Engineer: The target is an ATPase from Betaproteobacteria, possibly just one domain of it, and the starting design is a 73-residue minibinder.

Target: MSINKKPSGGQTVSHDRPLFEQDVDAYKAKGKLSEPTVCPQCGAVYHAGRWQWSEAPASADREACPACHRINDNFPAGFVTLDGPFFNTHSEDIRRLIQNHADHERTEHPLKRIIALENKDGAMLVTTTDTHLARGIGEAVRHAYQGDLKVDHISGESSVRVHWHR

Starting design: NEELLKKFKEFLKEKKERKKLIKIYTELIKDIDKKKTKDKGLIKLKIAAQNYIIEAEIFDDIIEDSYERALAQ

Computed backbone of the complex, before any changes:
Amino acid sequence: MSINKKPSGGQTVSHDRPLFEQDVDAYKAKGKLSEPTVCPQCGAVYHAGRWQWSEAPASADREACPACHRINDNFPAGFVTLDGPFFNTHSEDIRRLIQNHADHERTEHPLKRIIALENKDGAMLVTTTDTHLARGIGEAVRHAYQGDLKVDHISGESSVRVHWHR
Amino acid sequence: NEELLKKFKEFLKEKKERKKLIKIYTELIKDIDKKKTKDKGLIKLKIAAQNYIIEAEIFDDIIEDSYERALAQ
Repeated sequence: MSINKKPSGGQTVSHDRPLFEQDVDAYKAKGKLSEPTVCPQCGAVYHAGRWQWSEAPASADREACPACHRINDNFPAGFVTLDGPFFNTHSEDIRRLIQNHADHERTEHPLKRIIALENKDGAMLVTTTDTHLARGIGEAVRHAYQGDLKVDHISGESSVRVHWHR
Repeated sequence: NEELLKKFKEFLKEKKERKKLIKIYTELIKDIDKKKTKDKGLIKLKIAAQNYIIEAEIFDDIIEDSYERALAQ
């Protein structure tokens, strides 16, 4: 009999992508959380199989939600990059649009958060706790300001890279 | 122009050095994964290495494309 402790996909460790996918999956709820569980950092409550903004009894279990885990570890699920001459002359308006979009999404989706906005060499990188938020940011910017939008989901990764250029 | 080409060559040299560090961090990540550890210090080190690799690759690609577009004019 064989004692093989490797994850699904056998013994081979292919390129770095399988390693990243394994690590990102640790931030998605795989096991059971008791219900209700409240996140002590943001106040989101796990109930009815999802995290939501609701009240919880004082006796609720306490566990950081997946978004707060990613924030604490600085481990993004989404990467949005913006660059180009138009971006550089309109960057404050674009930044406000991005923040407003994320704030709106957070009201209904506790796990959709911006981790950071970083400027580097005429580009901006927005990191998010959620892949759909990253895509939504790119689409919101493209909707308001047109430009070129590219979205890459890396096979074997639970992450997304979004690039907007104008 | 000459100045733009000089800056691009400097960037490419720096990119080569970042690629060497990316290789080192990639091997570090593999070594940590082999330990199958729950040591919080090693897990944080792995995450920092992963972030460095991802961000370096993203920015290197964007900046290189920017130089190539500028030099094509």

How does the binder sit?

Analyst: It rests on its second helix. Binder I54, I58, F59 and I62 cover target strands bearing F79, T81, L125, R161 and H163. Further back along the helix, binder I47 touches target F75, and binder K46 pairs with target D23. All structures and binding effects here are computed from modelled interfaces, not measured.

Engineer: Take F59->Y. Binder F59 lies against target K120, A123 and L125. Which way does binding move?

Analyst: Sharply downward, by prediction. The mutant has no reliable pose. The site may be particular about shape, with little room for an added hydroxyl. The starting design remains our reference, the best so far.

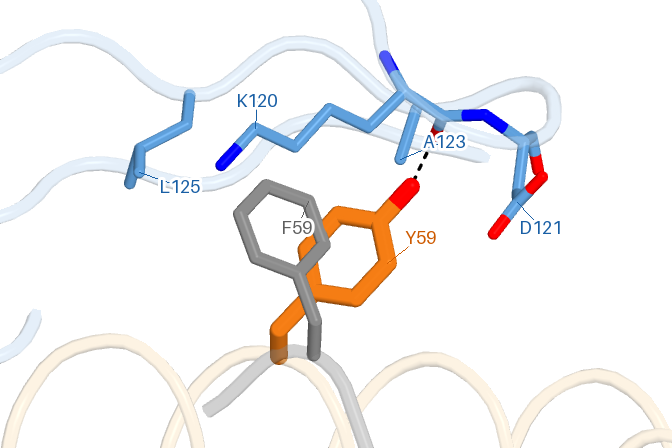
F59->Y beside target K120, A123 and L125, with the old side chain gray, the new one orange and target residues blue. Dashes in these pictures mark polar contacts in a single prediction; the text follows the consensus of the predictions, so the two can differ.

Engineer: Binder I47 touches target F75. Which binds more tightly, the I47->L mutant or the reference?

Analyst: They are predicted to be about equivalent, so I47 stays. Leucine keeps F75 and reaches target D73 in a shifted pose. A hydrocarbon of the same size seems to serve equally well.

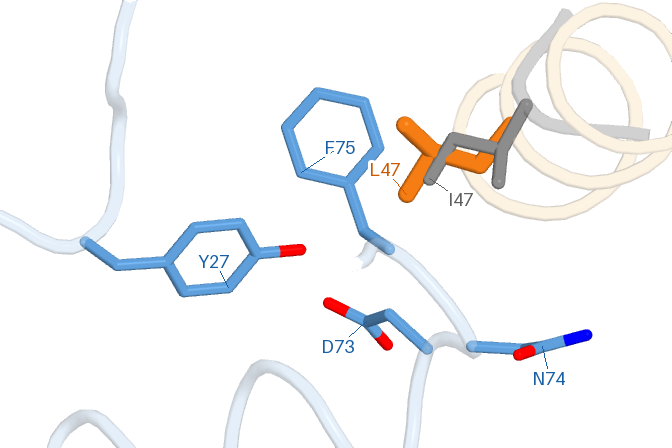
I47->L near target D73, N74 and F75.

Engineer: Binder E55 leans on target L125, close to target E118. What does E55->R do?

Analyst: It strengthens predicted binding, and this mutant becomes the reference. R55 keeps L125 and forms a salt bridge with E118, while binder E57 gains one with target R161. Turning repulsion between like charges into attraction is the likely benefit.

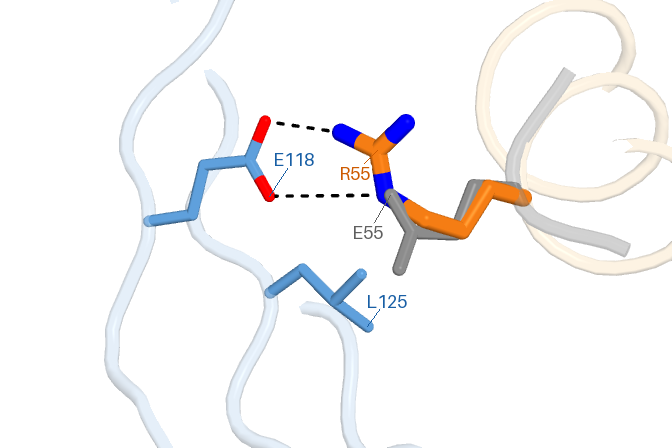
E55->R with target E118 and L125.

Engineer: In this reference, binder R69 lies against target H165 and hydrogen-bonds to it. Is R69->V a weaker or stronger partner?

Analyst: Weaker, the prediction says. The pose moves and V69 makes no lasting contact, probably because valine lacks arginine's reach and hydrogen-bonding groups.

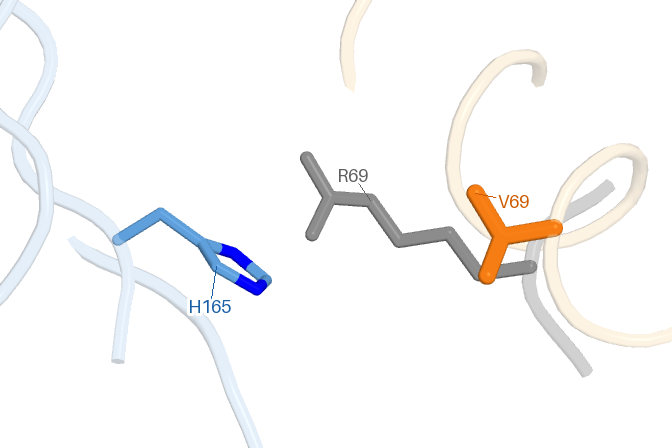
R69->V near target H165.

Engineer: Binder I58 nestles against target F79, T81 and R161. How would you categorise I58->H?

Analyst: As strongly affinity-reducing in the model, with no dependable placement on the target. A polar, flat ring is presumably a poor substitute for isoleucine's branched hydrocarbon.

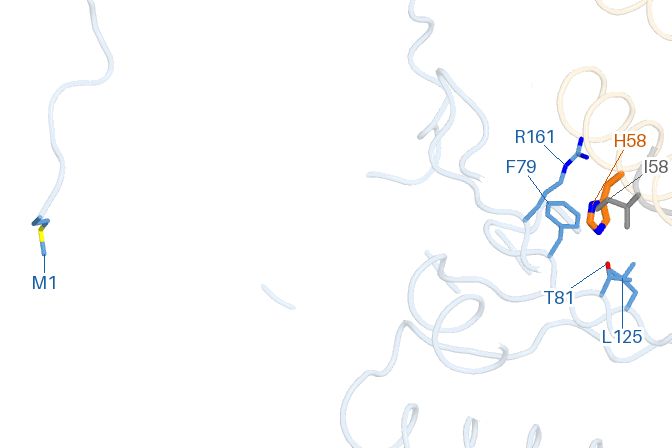
I58->H among target F79, T81, L125 and R161.

Engineer: Binder N51 hydrogen-bonds to the backbone of target N74. What would N51->R mean for complex formation?

Analyst: It is predicted to be heavily disfavoured, and no convincing pose emerges. A backbone partner cannot move much, so arginine may simply be too long to make the same bond.

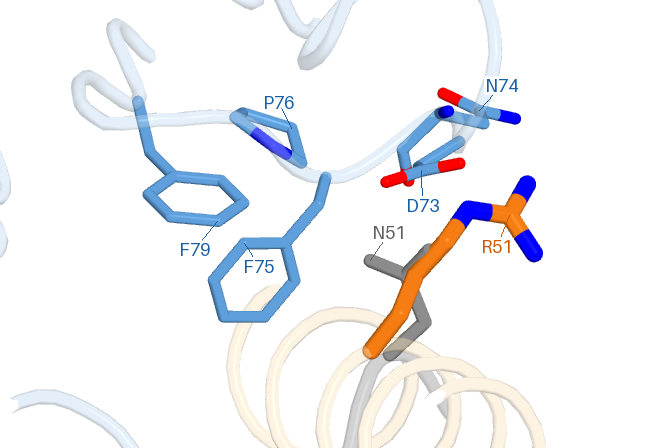
N51->R beside target N74, F75 and P76.

Engineer: Back to binder I58, on target F79, T81 and R161. In which direction does I58->S take binding?

Analyst: Steeply down, as computed, and the binder's placement is uncertain. Small, polar serine would probably leave that surface poorly covered.

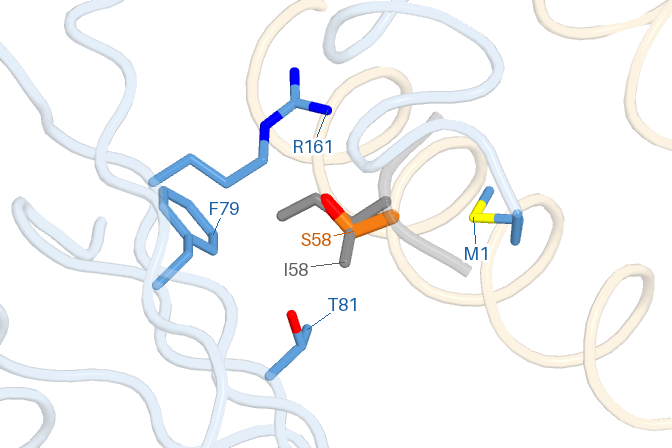
I58->S with target F79, T81 and R161.

Engineer: N51->K changes the binder residue bonded to target N74's backbone. Does the mutant or the reference hold more tightly?

Analyst: The reference, by a wide predicted margin. Lysine, like arginine, yields no trustworthy pose, suggesting that a long, positive side chain cannot stand in for the short, neutral amide.

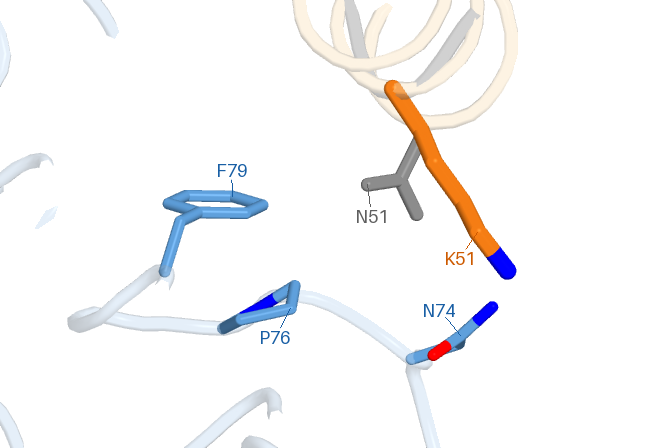
N51->K near target N74, P76 and F79, with the mutant laid onto the reference's pose.

Engineer: What does R69->L do, given binder R69's hydrogen bond and packing with target H165?

Analyst: It weakens modelled binding. The binder shifts and L69 has no steady partner. Since valine fares similarly, hydrocarbon alone seems unable to replace the long polar side chain.

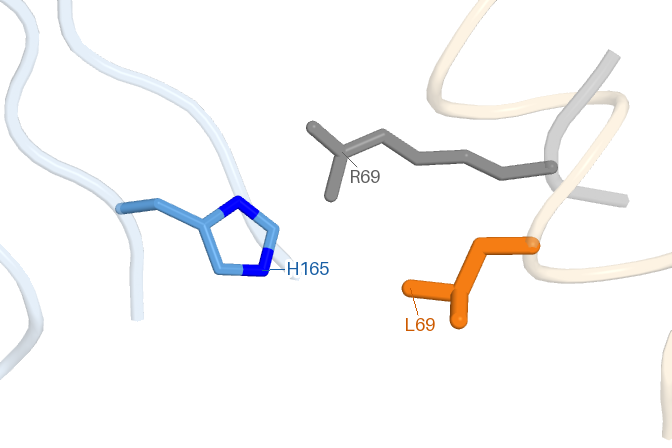
R69->L near target H165.

Engineer: Binder F59 now rests on target K120 and L125. Does F59->I make a stronger partner or a weaker one?

Analyst: Much weaker, it appears from the prediction, with no well-defined pose. Isoleucine is hydrophobic too, so its shape, branching right beside the backbone, may be the problem.

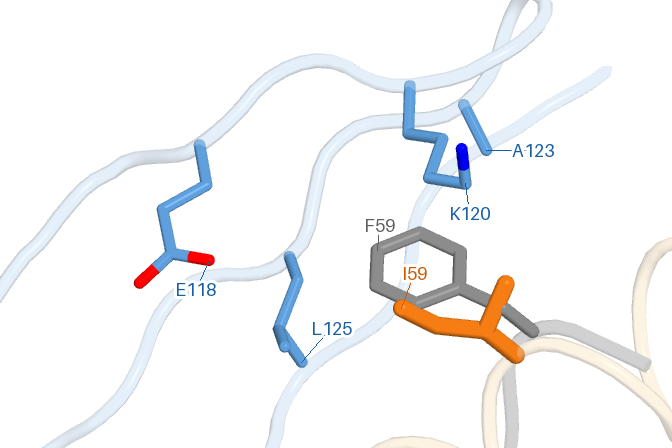
F59->I among target E118, K120, A123 and L125.

Engineer: And F59->L, at that same contact with target K120 and L125: enhancing, reducing or neutral?

Analyst: Roughly neutral for predicted affinity, so F59 stays. Leucine keeps both partners, and binder I63 gains target K120. However, binder E57 loses its bridge to target R161, and binder I58 and R69 stop packing on target T81 and H165, respectively. Leucine branches further out, as phenylalanine does, which may explain why it fits where isoleucine doesn't.

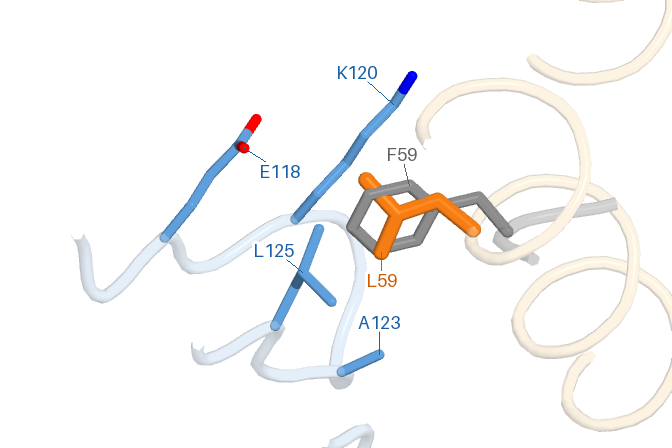
F59->L among target E118, K120, A123 and L125.

Engineer: Binder K30, on the first helix, has no steady target contact. How does K30->W affect complex formation?

Analyst: It is predicted to be disfavoured. W30 reaches target K6, but the pose changes and binder E57 loses its salt bridge to target R161. The new contact may not repay that disturbance.

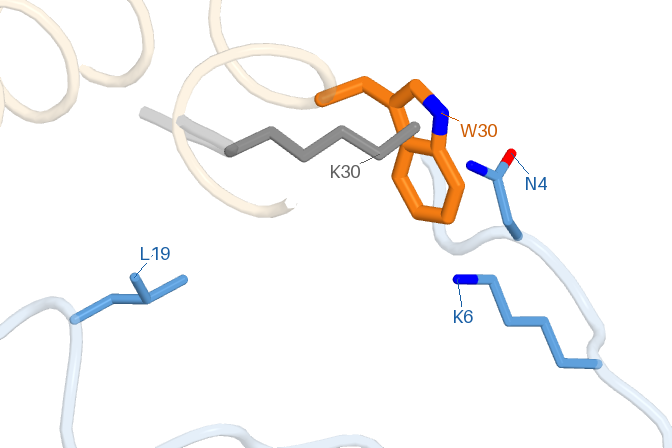
K30->W near target N4, K6 and L19.

Engineer: Its neighbour, binder I29, also lacks a lasting contact. Does I29->V move binding up or down?

Analyst: No real change is predicted, and I29 stays. The pose shifts, but valine doesn't engage the target either, so the missing methyl probably matters little.

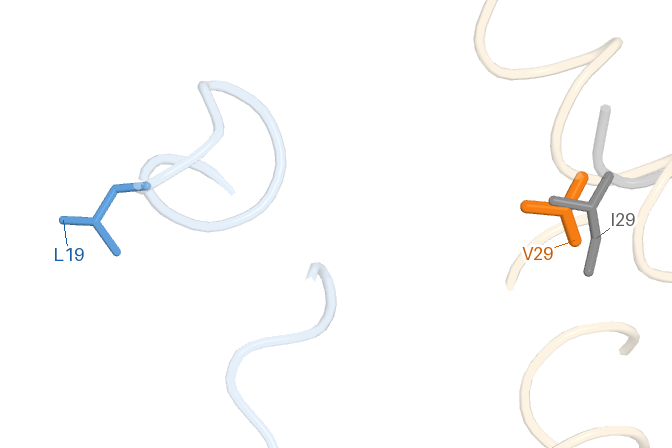
I29->V near target L19.

Engineer: Binder S66, on the second helix, has no regular partner on the target. How does S66->R compare with the reference?

Analyst: The mutant is predicted to bind far more tightly and becomes the reference. R66 forms a salt bridge with target D83 and a hydrogen bond to target D121's backbone. The pose adjusts and binder I62 leaves D83. Arginine apparently spans a gap that serine cannot, bringing positive charge to an acidic patch.

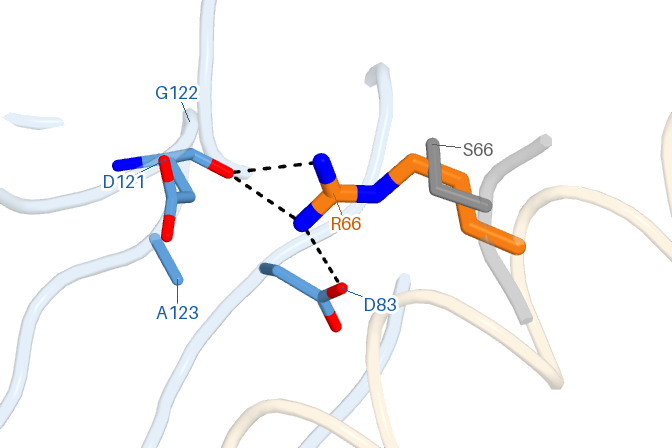
S66->R with target D83, D121, G122 and A123.

Engineer: Binder I58 still sits on target F79, T81 and R161. What does I58->T do?

Analyst: It greatly weakens computed binding. In a shifted pose, threonine only grazes T81 and R161 and loses F79. It branches like isoleucine, but is probably too small and polar.

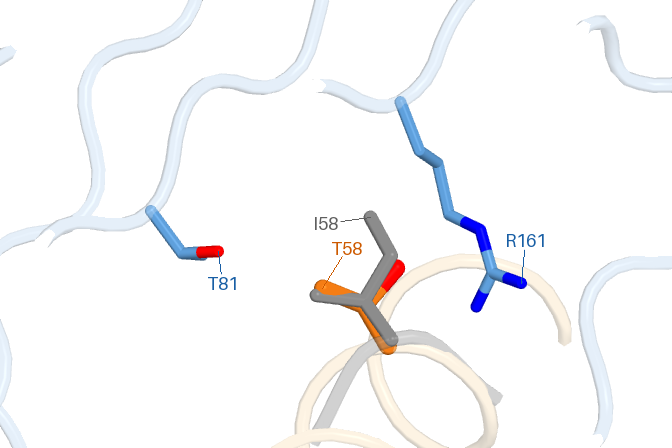
I58->T with target T81 and R161, the old binder laid onto the new pose.

Engineer: Is I47->W, where the binder meets target F75, a weaker or stronger partner?

Analyst: Weaker, according to the model. Tryptophan still touches F75, but the binder repositions. Given that leucine is tolerated, the extra bulk is a plausible cause.

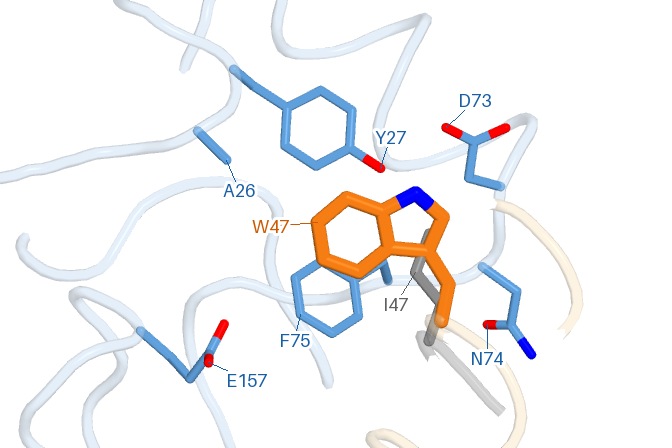
I47->W near target Y27, D73, N74 and F75.

Engineer: How do you classify I58->V, again at the binder's contact with target F79, T81 and R161?

Analyst: Affinity-reducing by prediction, though less severely than histidine, serine or threonine. Valine keeps T81 and R161 but loses F79. The site seems to need both hydrophobic character and isoleucine's full length.

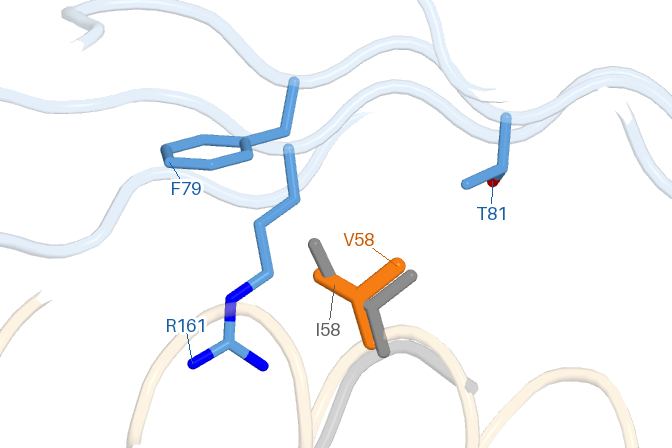
I58->V with target F79, T81 and R161.

Engineer: Binder K46 pairs with target D23 in the starting design, but has no steady contact in this reference. What do you expect of K46->W?

Analyst: Complex formation is predicted to be favoured, and this mutant becomes the reference. With a shift in pose, W46 settles against target L19 and F75. Its broad ring probably buries hydrophobic surface that lysine leaves unused.

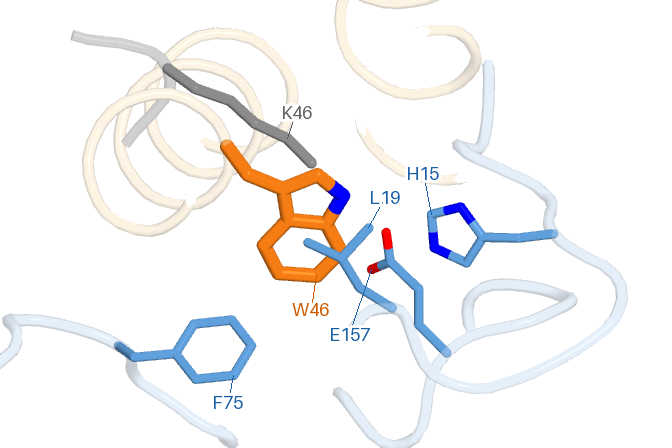
K46->W near target H15, L19 and F75.

Engineer: Binder I54 contacts target F79 and I154. Which way does I54->Y send binding?

Analyst: Far downward in the prediction. Tyrosine keeps F79, touches target R161 and hydrogen-bonds to target E157, but loses I154 as the pose moves. The larger ring may spoil a close fit that the new contacts cannot make up for.

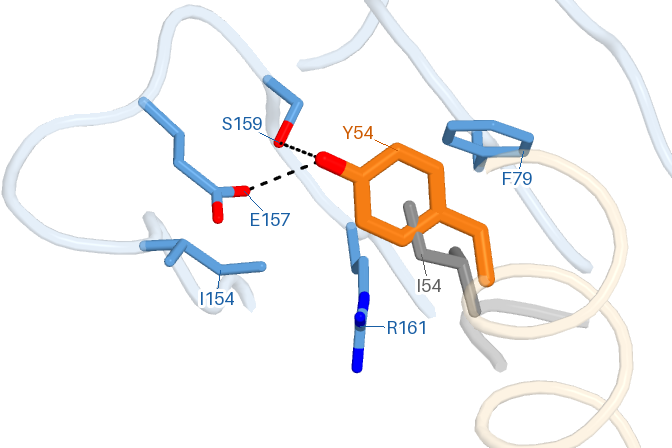
I54->Y among target F79, I154, E157 and R161.

Engineer: Which design comes out best overall?

Analyst: The one carrying E55->R + S66->R + K46->W. It is predicted to bind far better than the starting design, and its interface is modelled with confidence.

Final design: NEELLKKFKEFLKEKKERKKLIKIYTELIKDIDKKKTKDKGLIKLWIAAQNYIIRAEIFDDIIEDRYERALAQ

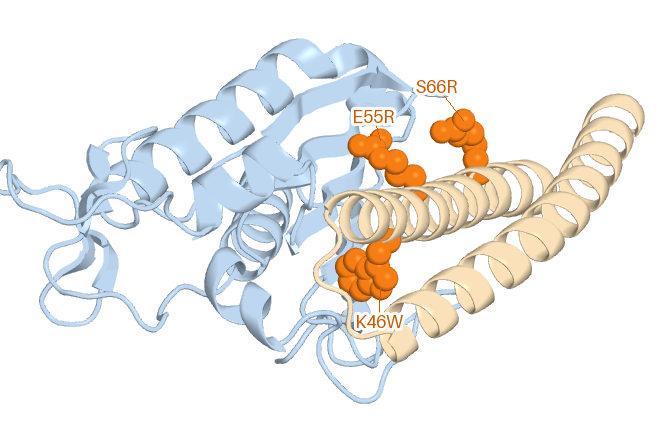
The whole final complex, with the target pale blue, the binder pale orange and side chains that differ from the start as orange spheres.

Engineer: So what does this target want from a binder?

Analyst: The predictions favour a helix with a closely fitted hydrophobic centre. That means isoleucine at binder 54 and 58 over target F79, and phenylalanine or leucine at 59 against target K120 and L125. Toward one end, they favour asparagine at binder 51 for target N74's backbone, isoleucine or leucine at 47 on target F75, and tryptophan at 46 across target L19 and F75.

Around that centre, they favour charges that complement the target's. Binder R55 pairs with target E118, R66 with target D83, and E57 with target R161. Binder R69 rests on target H165 and, in the final design, also pairs with target D148.

They argue against an acid at binder 55, smaller or polar residues at 58, long positive side chains at 51, and valine or leucine at 69. They also disfavour tryptophan at 30 or 47, tyrosine at 54 or 59, and isoleucine at 59. The predicted gains come from correcting a charge clash and reaching unused surface while leaving the fitted centre intact.